A binder that settles on the face of a β-sheet has an awkward chemical problem. The backbone there is largely occupied with its own hydrogen bonds, so recognition depends on the side chains standing above it. At this site, on the C-terminal nickel-binding domain of the bacterial transcription factor NikR, those side chains were mostly greasy, with charged loops around the edges.

The target sequence: MERRIGFVGIILENRESVEAVNHVLSGHSGMILARVGLPCREKGISVITLVVEATTDELGSLSGRLGKIAGVSVKSALAKDRK

The starting binder, a helical miniprotein of 83 residues: SDELKEDAKAFVRGNIRILRALKRAGEFSDDEKEILRTWVEFLRKVIEIFAELDEDEDFFDEEMEELLEEFEEIAEELIESNQ

Backbone model:
């Protein structure tokens, strides 16, 4: 599988998910090219933008692990130039 | 709040900085256009979410709109370019 540039958008709806999300991201740090975060302390909502370089399987693993965390929503896109 | 609004602008500026770095690298393929569209949609959705949280009709001030337009213009240039 060829690595491609990808986008991952993460919305964290509560403070309890922040540690879990950061743990997952640390385990995938090798694929992360850039990260920008936006906290909202008043409601505990946070947003993270990632730019990644990943295969479909690597992105699927990251997205899947993030999506299992309560209060976390993930949107992602990866180039499909192998088809 | 003014703090949330300024944090949101800094978040958009951070996303612009990342996108400009990717443009300078010159590594976008035609198939990566869907990534850029997803990224644009996500960024606008994030700002809408925080505008609702702040309950301030002025959250989308002129500066915020200019920042979002700047991001979209860079993304559109990459989408229309085959470099």
């Amino acid at each position: 599988m060829e690595r491609r540039i990808g986008f991952v958008g993460i919305i964290l709806e509560n403070r309890e998910s922040v540690e879990a999300v950061n743990h997952v991201l640390s385990g995938h740090s090798g694929m992360i090219l850039a990260r920008v975060g936006l906290p909202c302390r008043e409601k505990g909502i946070s947003v993270i933008t990632l730019v990644v370089e990943a295969t479909t399987d690597e992105l699927g693993s990251l997205s899947g692990r993030l999506g299992k965390i309560a209060g976390v929503s993930v949107k992602s896109a990866l180039a499909k130039d192998r088809k | 709040s003014d703090e949330l609004k300024e944090d949101a602008k800094a978040f958009v500026r951070g996303n612009i900085r990342i996108l400009r770095a990717l443009k300078r690298a010159g590594e976008f393929s035609d198939d990566e256009k869907e990534i850029l569209r997803t990224w644009v949609e996500f960024l606008r959705k994030v700002i809408e979410i925080f505008a609702e949280l702040d309950e301030d009709e002025d959250f989308f001030d002129e500066e915020m709109e200019e920042l979002l337009e700047e991001f979209e213009e860079i993304a559109e240039e990459l989408i229309e370019s085959n470099q």

Every structure and outcome here was computed, and none was measured in an experiment.

In the starting model, two helices lay across the sheet. The binder's first helix presented Phe11, Asn15, Ile18 and Leu22, and its second presented Ile35, Thr38, Trp39, Phe42, Val46, Phe50 and Leu53. A script chose changes to the binder in pairs, and each mutant was built from, and compared with, the best design so far.

The first mutant combined Ile18Trp with Ile35Phe and was predicted to bind much worse. Ile18 had rested on the target's Ala34, Val36 and Val51, and Ile35 on its Ile5, Ala77 and Leu78. With aromatic rings in both places, the binder could no longer be placed reliably. Crowding was a plausible cause, though either ring might have been responsible.

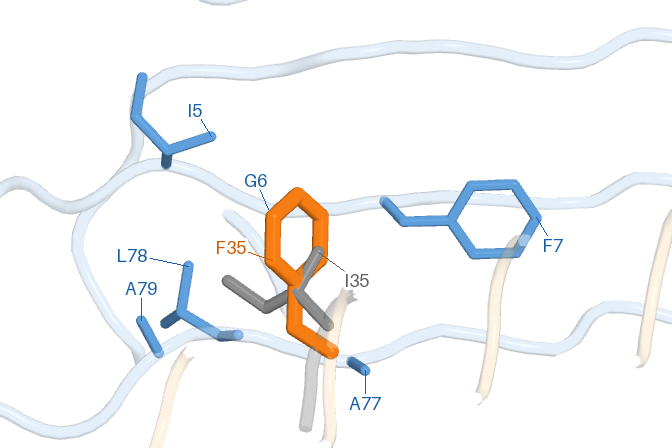
Ile35Phe beside target Ile5, Phe7, Ala77 and Leu78, with the old side chain in gray, the new one in orange and the target's residues in blue. Each close-up shows one of several predicted models, with close polar atoms joined by dashes; only those that persist from model to model count as bonds in the text.

Phe11Glu with Leu53Phe gave a large predicted loss. In the first helix, Phe11 had covered the target's Val36, Gly37, Leu38, Val47 and Thr49, while Leu53 had met target Lys43 and Ile45. No dependable pose emerged for the mutant. Burying a carboxylate on such a nonpolar patch would be costly, although the bulkier residue at 53 may also have contributed.

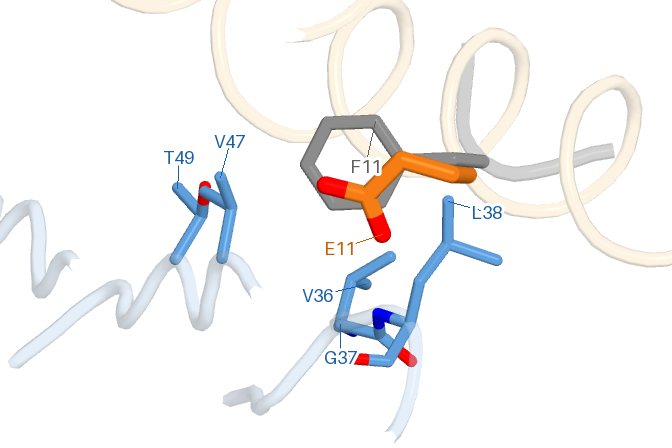
Phe11Glu with target Val36, Gly37, Leu38, Val47 and Thr49.

Ser1Leu and Ala8Pro were predicted to impair binding. Ser1, at the binder's tip, had only grazed target Glu42, and Ala8 had brushed target Leu38. The mutant's position was uncertain, and such faint contacts explained little. Proline lacks the amide hydrogen a helix needs, so it may have disturbed the first helix just ahead of Phe11.

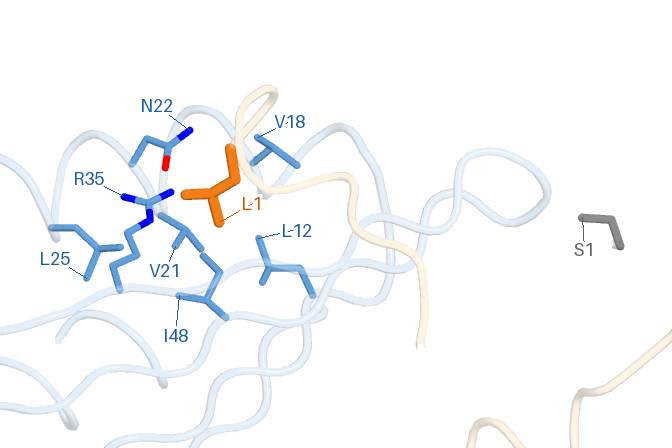
Ser1Leu, laid onto the earlier design's pose, with target residues including Leu12, Val18, Val21 and Ile48.

With Ile35Val and Glu76Gln, the modelled interaction got stronger. Valine, one carbon smaller, kept the target's Ala77 and Leu78 and exchanged its Ile5 for Gly6, Phe7 and Ala79. The binder's Phe42 also picked up target Thr49, as though the second helix had settled more snugly. Position 76, in the third helix, had no lasting contact in either form, making valine the likelier contributor, though it was not tested alone. Both changes were carried forward.

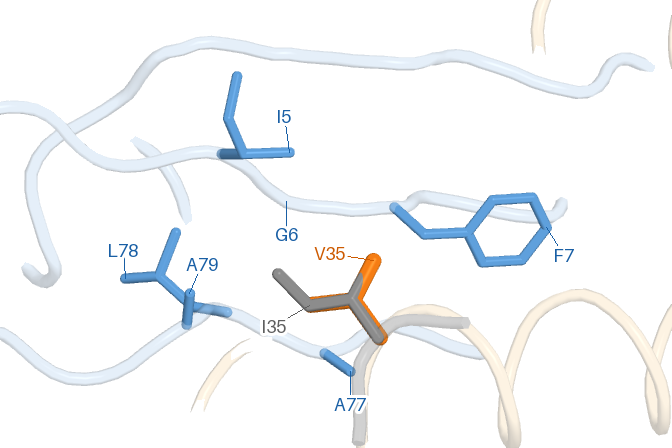
Ile35Val among target Ile5, Gly6, Phe7, Ala77, Leu78 and Ala79.

Asp2Glu plus Thr38Ile produced a predicted loss. Position 2 stayed clear of the target, and Ile38 touched the same target residues as threonine had: Phe7, Lys75 and Ala77. Nearby, the binder's Trp39 gained target Thr49 while Phe42 lost it. The extra bulk may have nudged the helix, but the contacts offered no firm explanation.

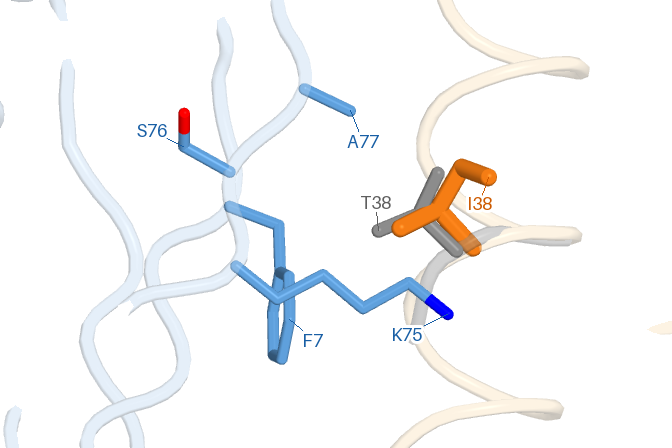
Thr38Ile next to target Phe7, Lys75 and Ala77.

The mutant carrying Leu4Gln and Phe42Val was predicted to bind far worse. Phe42 had spread from the second helix over the target's Phe7, Gly9, Ile10, Ile11, Val47 and Thr49, whereas valine reached only Phe7 and Lys75. Glycine has no side chain, so target Gly9 leaves a hollow that a ring can probably fill and valine cannot. The binder's Leu22 and Val35 also lost target Val51 and Ala79, respectively. Position 4 made only glancing contacts before and after.

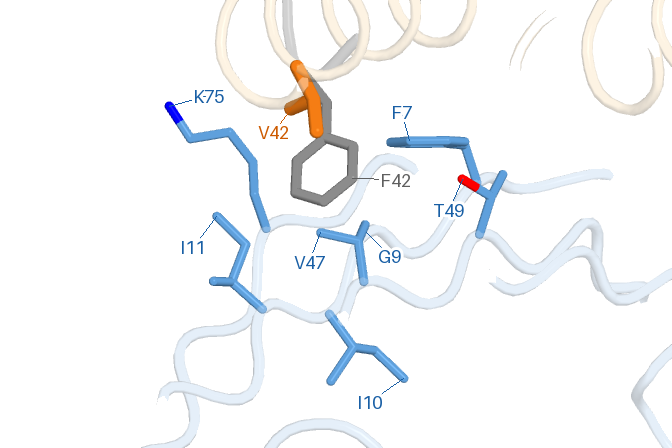
Phe42Val over target Phe7, Gly9, Ile10, Ile11, Val47 and Thr49.

Asp31Glu and Phe50Met made the modelled interaction much weaker. In the loop before the second helix, Asp31 had lain against target Lys80 and Arg82, which the longer glutamate merely skimmed. Met50 kept target Leu38 and found Cys40, but gave up the Ile45 and Val47 that the ring had covered. The binder's Phe42 also slipped off target Ile10 and Thr49, although Trp39 reached the latter. Preserving charge and greasiness apparently did not make up for altered shape.

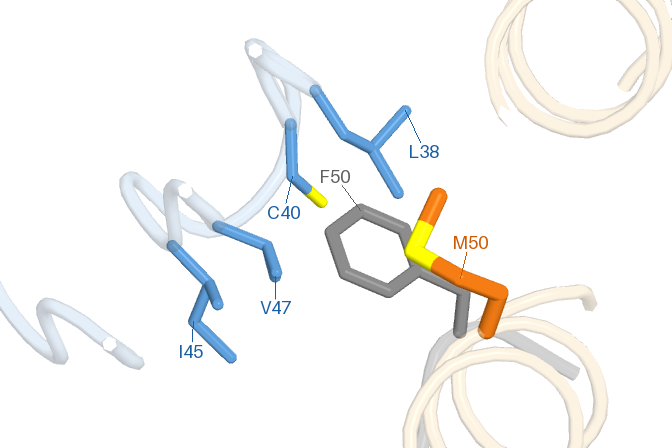
Phe50Met with target Leu38, Cys40, Ile45 and Val47.

A large predicted loss followed Phe11Met with Asp31His. The model failed to settle on a binding arrangement. Methionine is hydrophobic but lacks the flat face that Phe11 had laid across the target's Val36 to Leu38, and histidine removed a negative charge beside target Lys80 and Arg82. Either could have mattered.

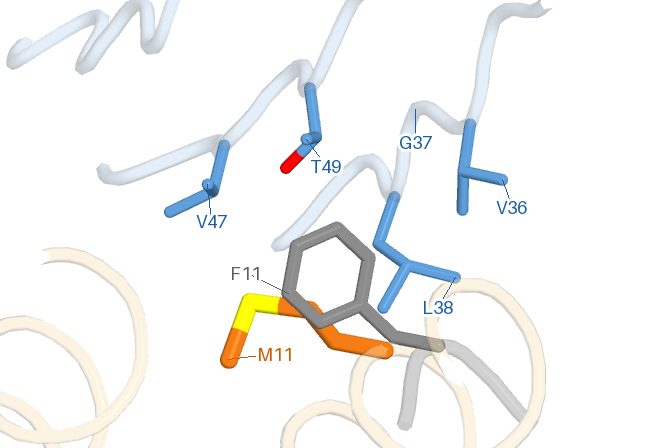
Phe11Met against target Val36, Gly37, Leu38, Val47 and Thr49.

Val35Ala together with Asp54Tyr was predicted to impair binding severely. Val35 had nestled between target Gly6 and Phe7 on one side and Ala77 to Ala79 on the other, while Asp54, in a loop, had made no regular contact. No trustworthy complex was obtained. Alanine may have been too small for that niche, although an effect of the tyrosine could not be excluded.

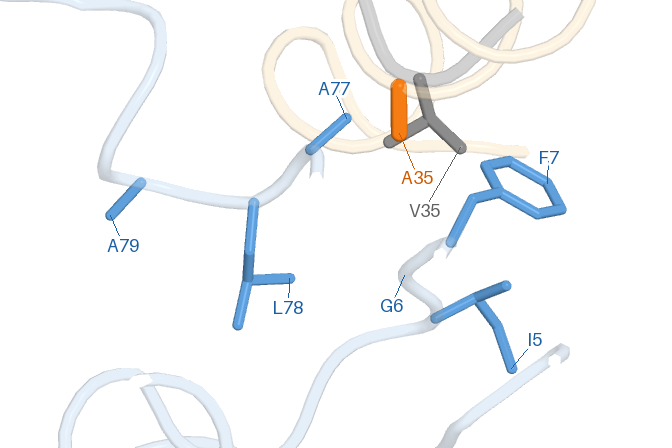
Val35Ala near target Gly6, Phe7, Ala77, Leu78 and Ala79.

For Asp7Leu with Val46Trp, the modelled interaction became far weaker. In the first helix, Asp7 had formed a salt bridge with target Arg41, and in the second, Val46 had sat on target Val47. The mutant's docking was left unresolved. Leucine could not supply the charge pair, and tryptophan probably needed more room than a valine-to-valine contact allowed.

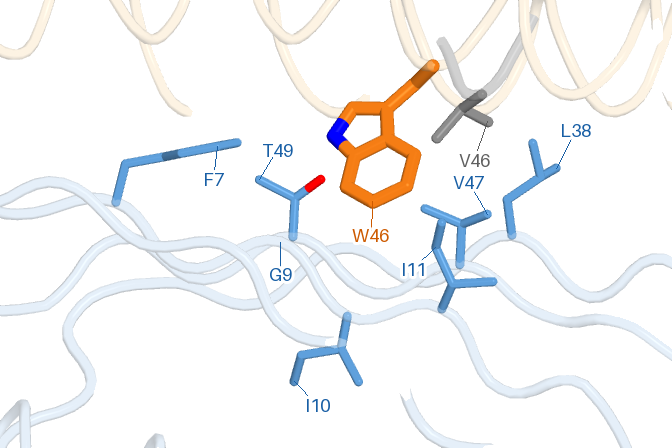
Val46Trp with target residues including Ile11, Leu38, Val47 and Thr49.

Leu4Ile and Asp7Tyr were predicted to bind much worse as a pair. Ile4 gave up leucine's faint touch on target Lys43, and Tyr7 replaced the salt bridge to target Arg41 with passing contacts to that residue and Leu38. The binder's Phe50 also left target Ile45 and Val47, and Leu53 left Ile45. This suggested that the charge pair had helped hold that end of the binder down.

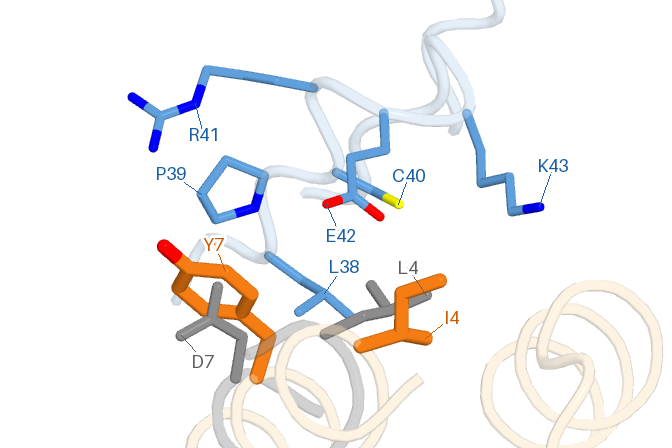
Asp7Tyr and Leu4Ile beside the target stretch from Leu38 to Lys43, including Arg41.

Thr38Ile returned alongside Trp39Met, for a large predicted loss. Met39 still touched the target's Phe7 and Val51, but Ile38 no longer reached Phe7, and the binder's Glu41 lost a salt bridge to target Lys75. The setback was greater than with the earlier Ile38 mutant, hinting that a thin methionine covered the sheet less well than tryptophan's broad indole.

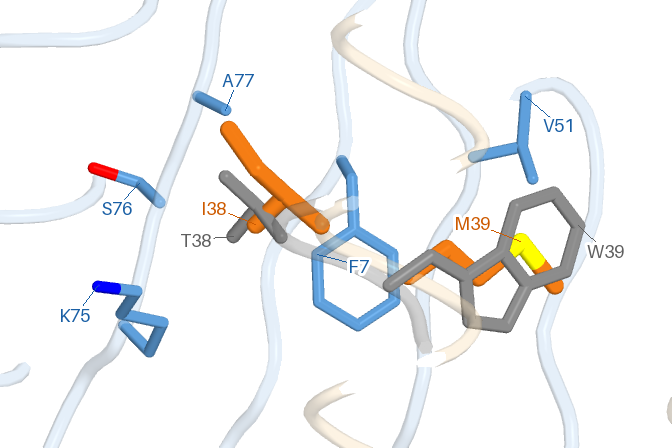
Thr38Ile and Trp39Met with target Phe7, Val51, Lys75 and Ala77.

Ile18Thr with Arg44Leu was predicted to improve binding. Ile18 had packed against target Ala34 and Val36, while the smaller threonine touched these and Val51 only lightly. Position 44, in the second helix, did not engage the target before or after. The contacts did not account for the gain, which might have reflected an easier fit at 18 or an effect within the binder. This mutant became the best design so far.

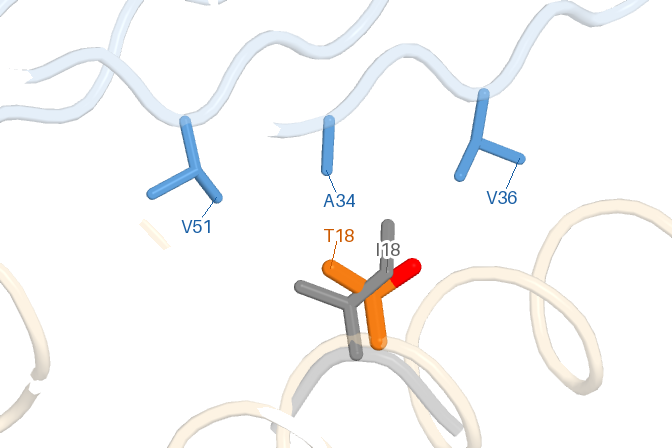
Ile18Thr near target Ala34, Val36 and Val51.

Ala25Arg and Asp56Glu brought a large predicted gain. Neither position 25, in the first helix, nor 56, in a loop, made a persistent target contact in either form, and the binder's Leu53 actually stopped packing against target Lys43. The interface therefore gave no explanation. Effects on the binder's own fold or overall charge were possible but unproven. Both changes were kept.

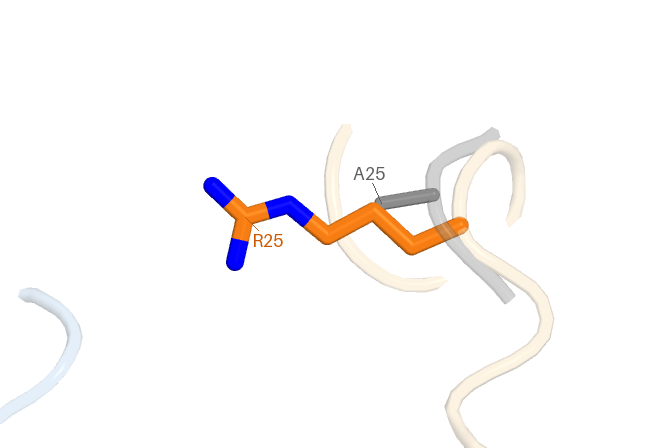
Ala25Arg, with no target residue close enough to be drawn.

The modelled interaction weakened sharply with Val35His and Trp39Leu. No convincing placement was found for this mutant. Histidine brought a larger, polar ring to valine's niche by target Gly6 and Ala77, and leucine offered less surface than tryptophan to target Phe7 and Val51. Both were plausible liabilities.

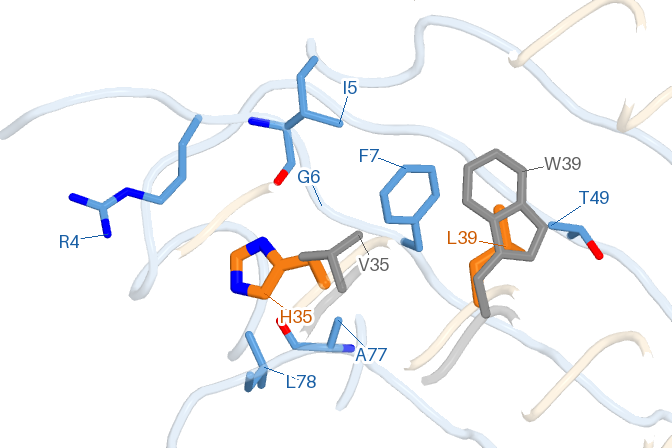
Val35His and Trp39Leu with target residues including Gly6, Phe7, Thr49 and Ala77.

Phe11Tyr with Glu34Asp left predicted binding about the same. Tyrosine kept most of the ring's packing, apart from target Gly37, and added a hydrogen bond to target Thr49. Asp34, in the second helix, traded a slight touch on target Ala77 for a salt bridge to Lys80. However, the binder's Asn15 lost its own hydrogen bond to Thr49, Phe42 lost contact with that residue, and Leu53 lost a backbone hydrogen bond to target Lys43. The exchanges seemed to cancel, and neither change was kept.

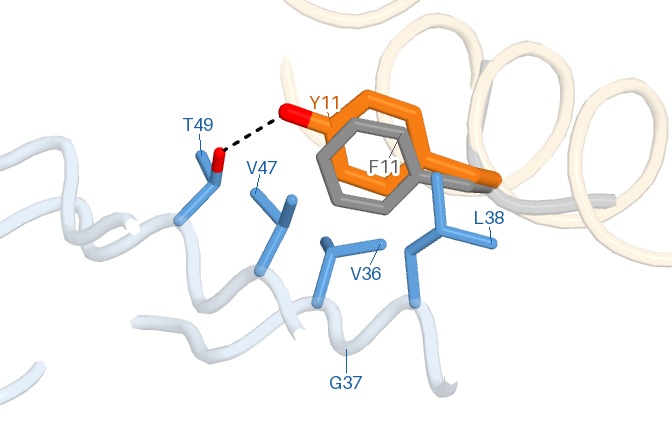
Phe11Tyr over target Val36, Gly37, Leu38, Val47 and Thr49.

The best design overall was the mutant that added Ala25Arg and Asp56Glu to the earlier Ile35Val, Glu76Gln, Ile18Thr and Arg44Leu. It was predicted to bind far better than the start, with a confidently modelled interface.

Its sequence: SDELKEDAKAFVRGNIRTLRALKRRGEFSDDEKEVLRTWVEFLLKVIEIFAELDEEEDFFDEEMEELLEEFEEIAQELIESNQ

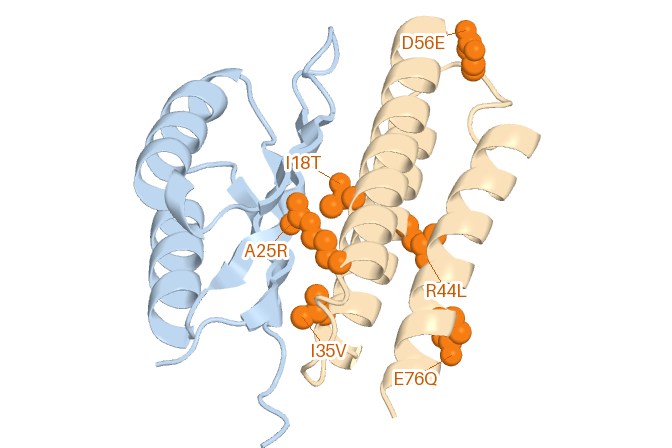
The final complex, with the target in pale blue, the binder in pale orange and the side chains that differ from the start as orange spheres.

Because changes came in pairs, the lessons for single positions remain inferences. The predictions favored broad aromatic side chains on the sheet: binder Phe11 or Tyr11 over target Val36 and Leu38, Trp39 on target Phe7 and Val51, Phe42 above target Gly9, and Phe50 on target Leu38, Ile45 and Val47. Between them, they favored compact residues, with valine at binder positions 35 and 46 and threonine at 18 and 38. Polar contacts completed the preferred arrangement, with binder Asn15 bonded to target Thr49, Asp7 paired with target Arg41, and Asp31 beside target Lys80.

The predictions argued against replacing those rings with aliphatic or charged side chains, enlarging the compact residues, shrinking position 35 to alanine, removing the acid at 7, or putting proline in the first helix. They also favored exploring positions away from the target, where the largest predicted gain arose.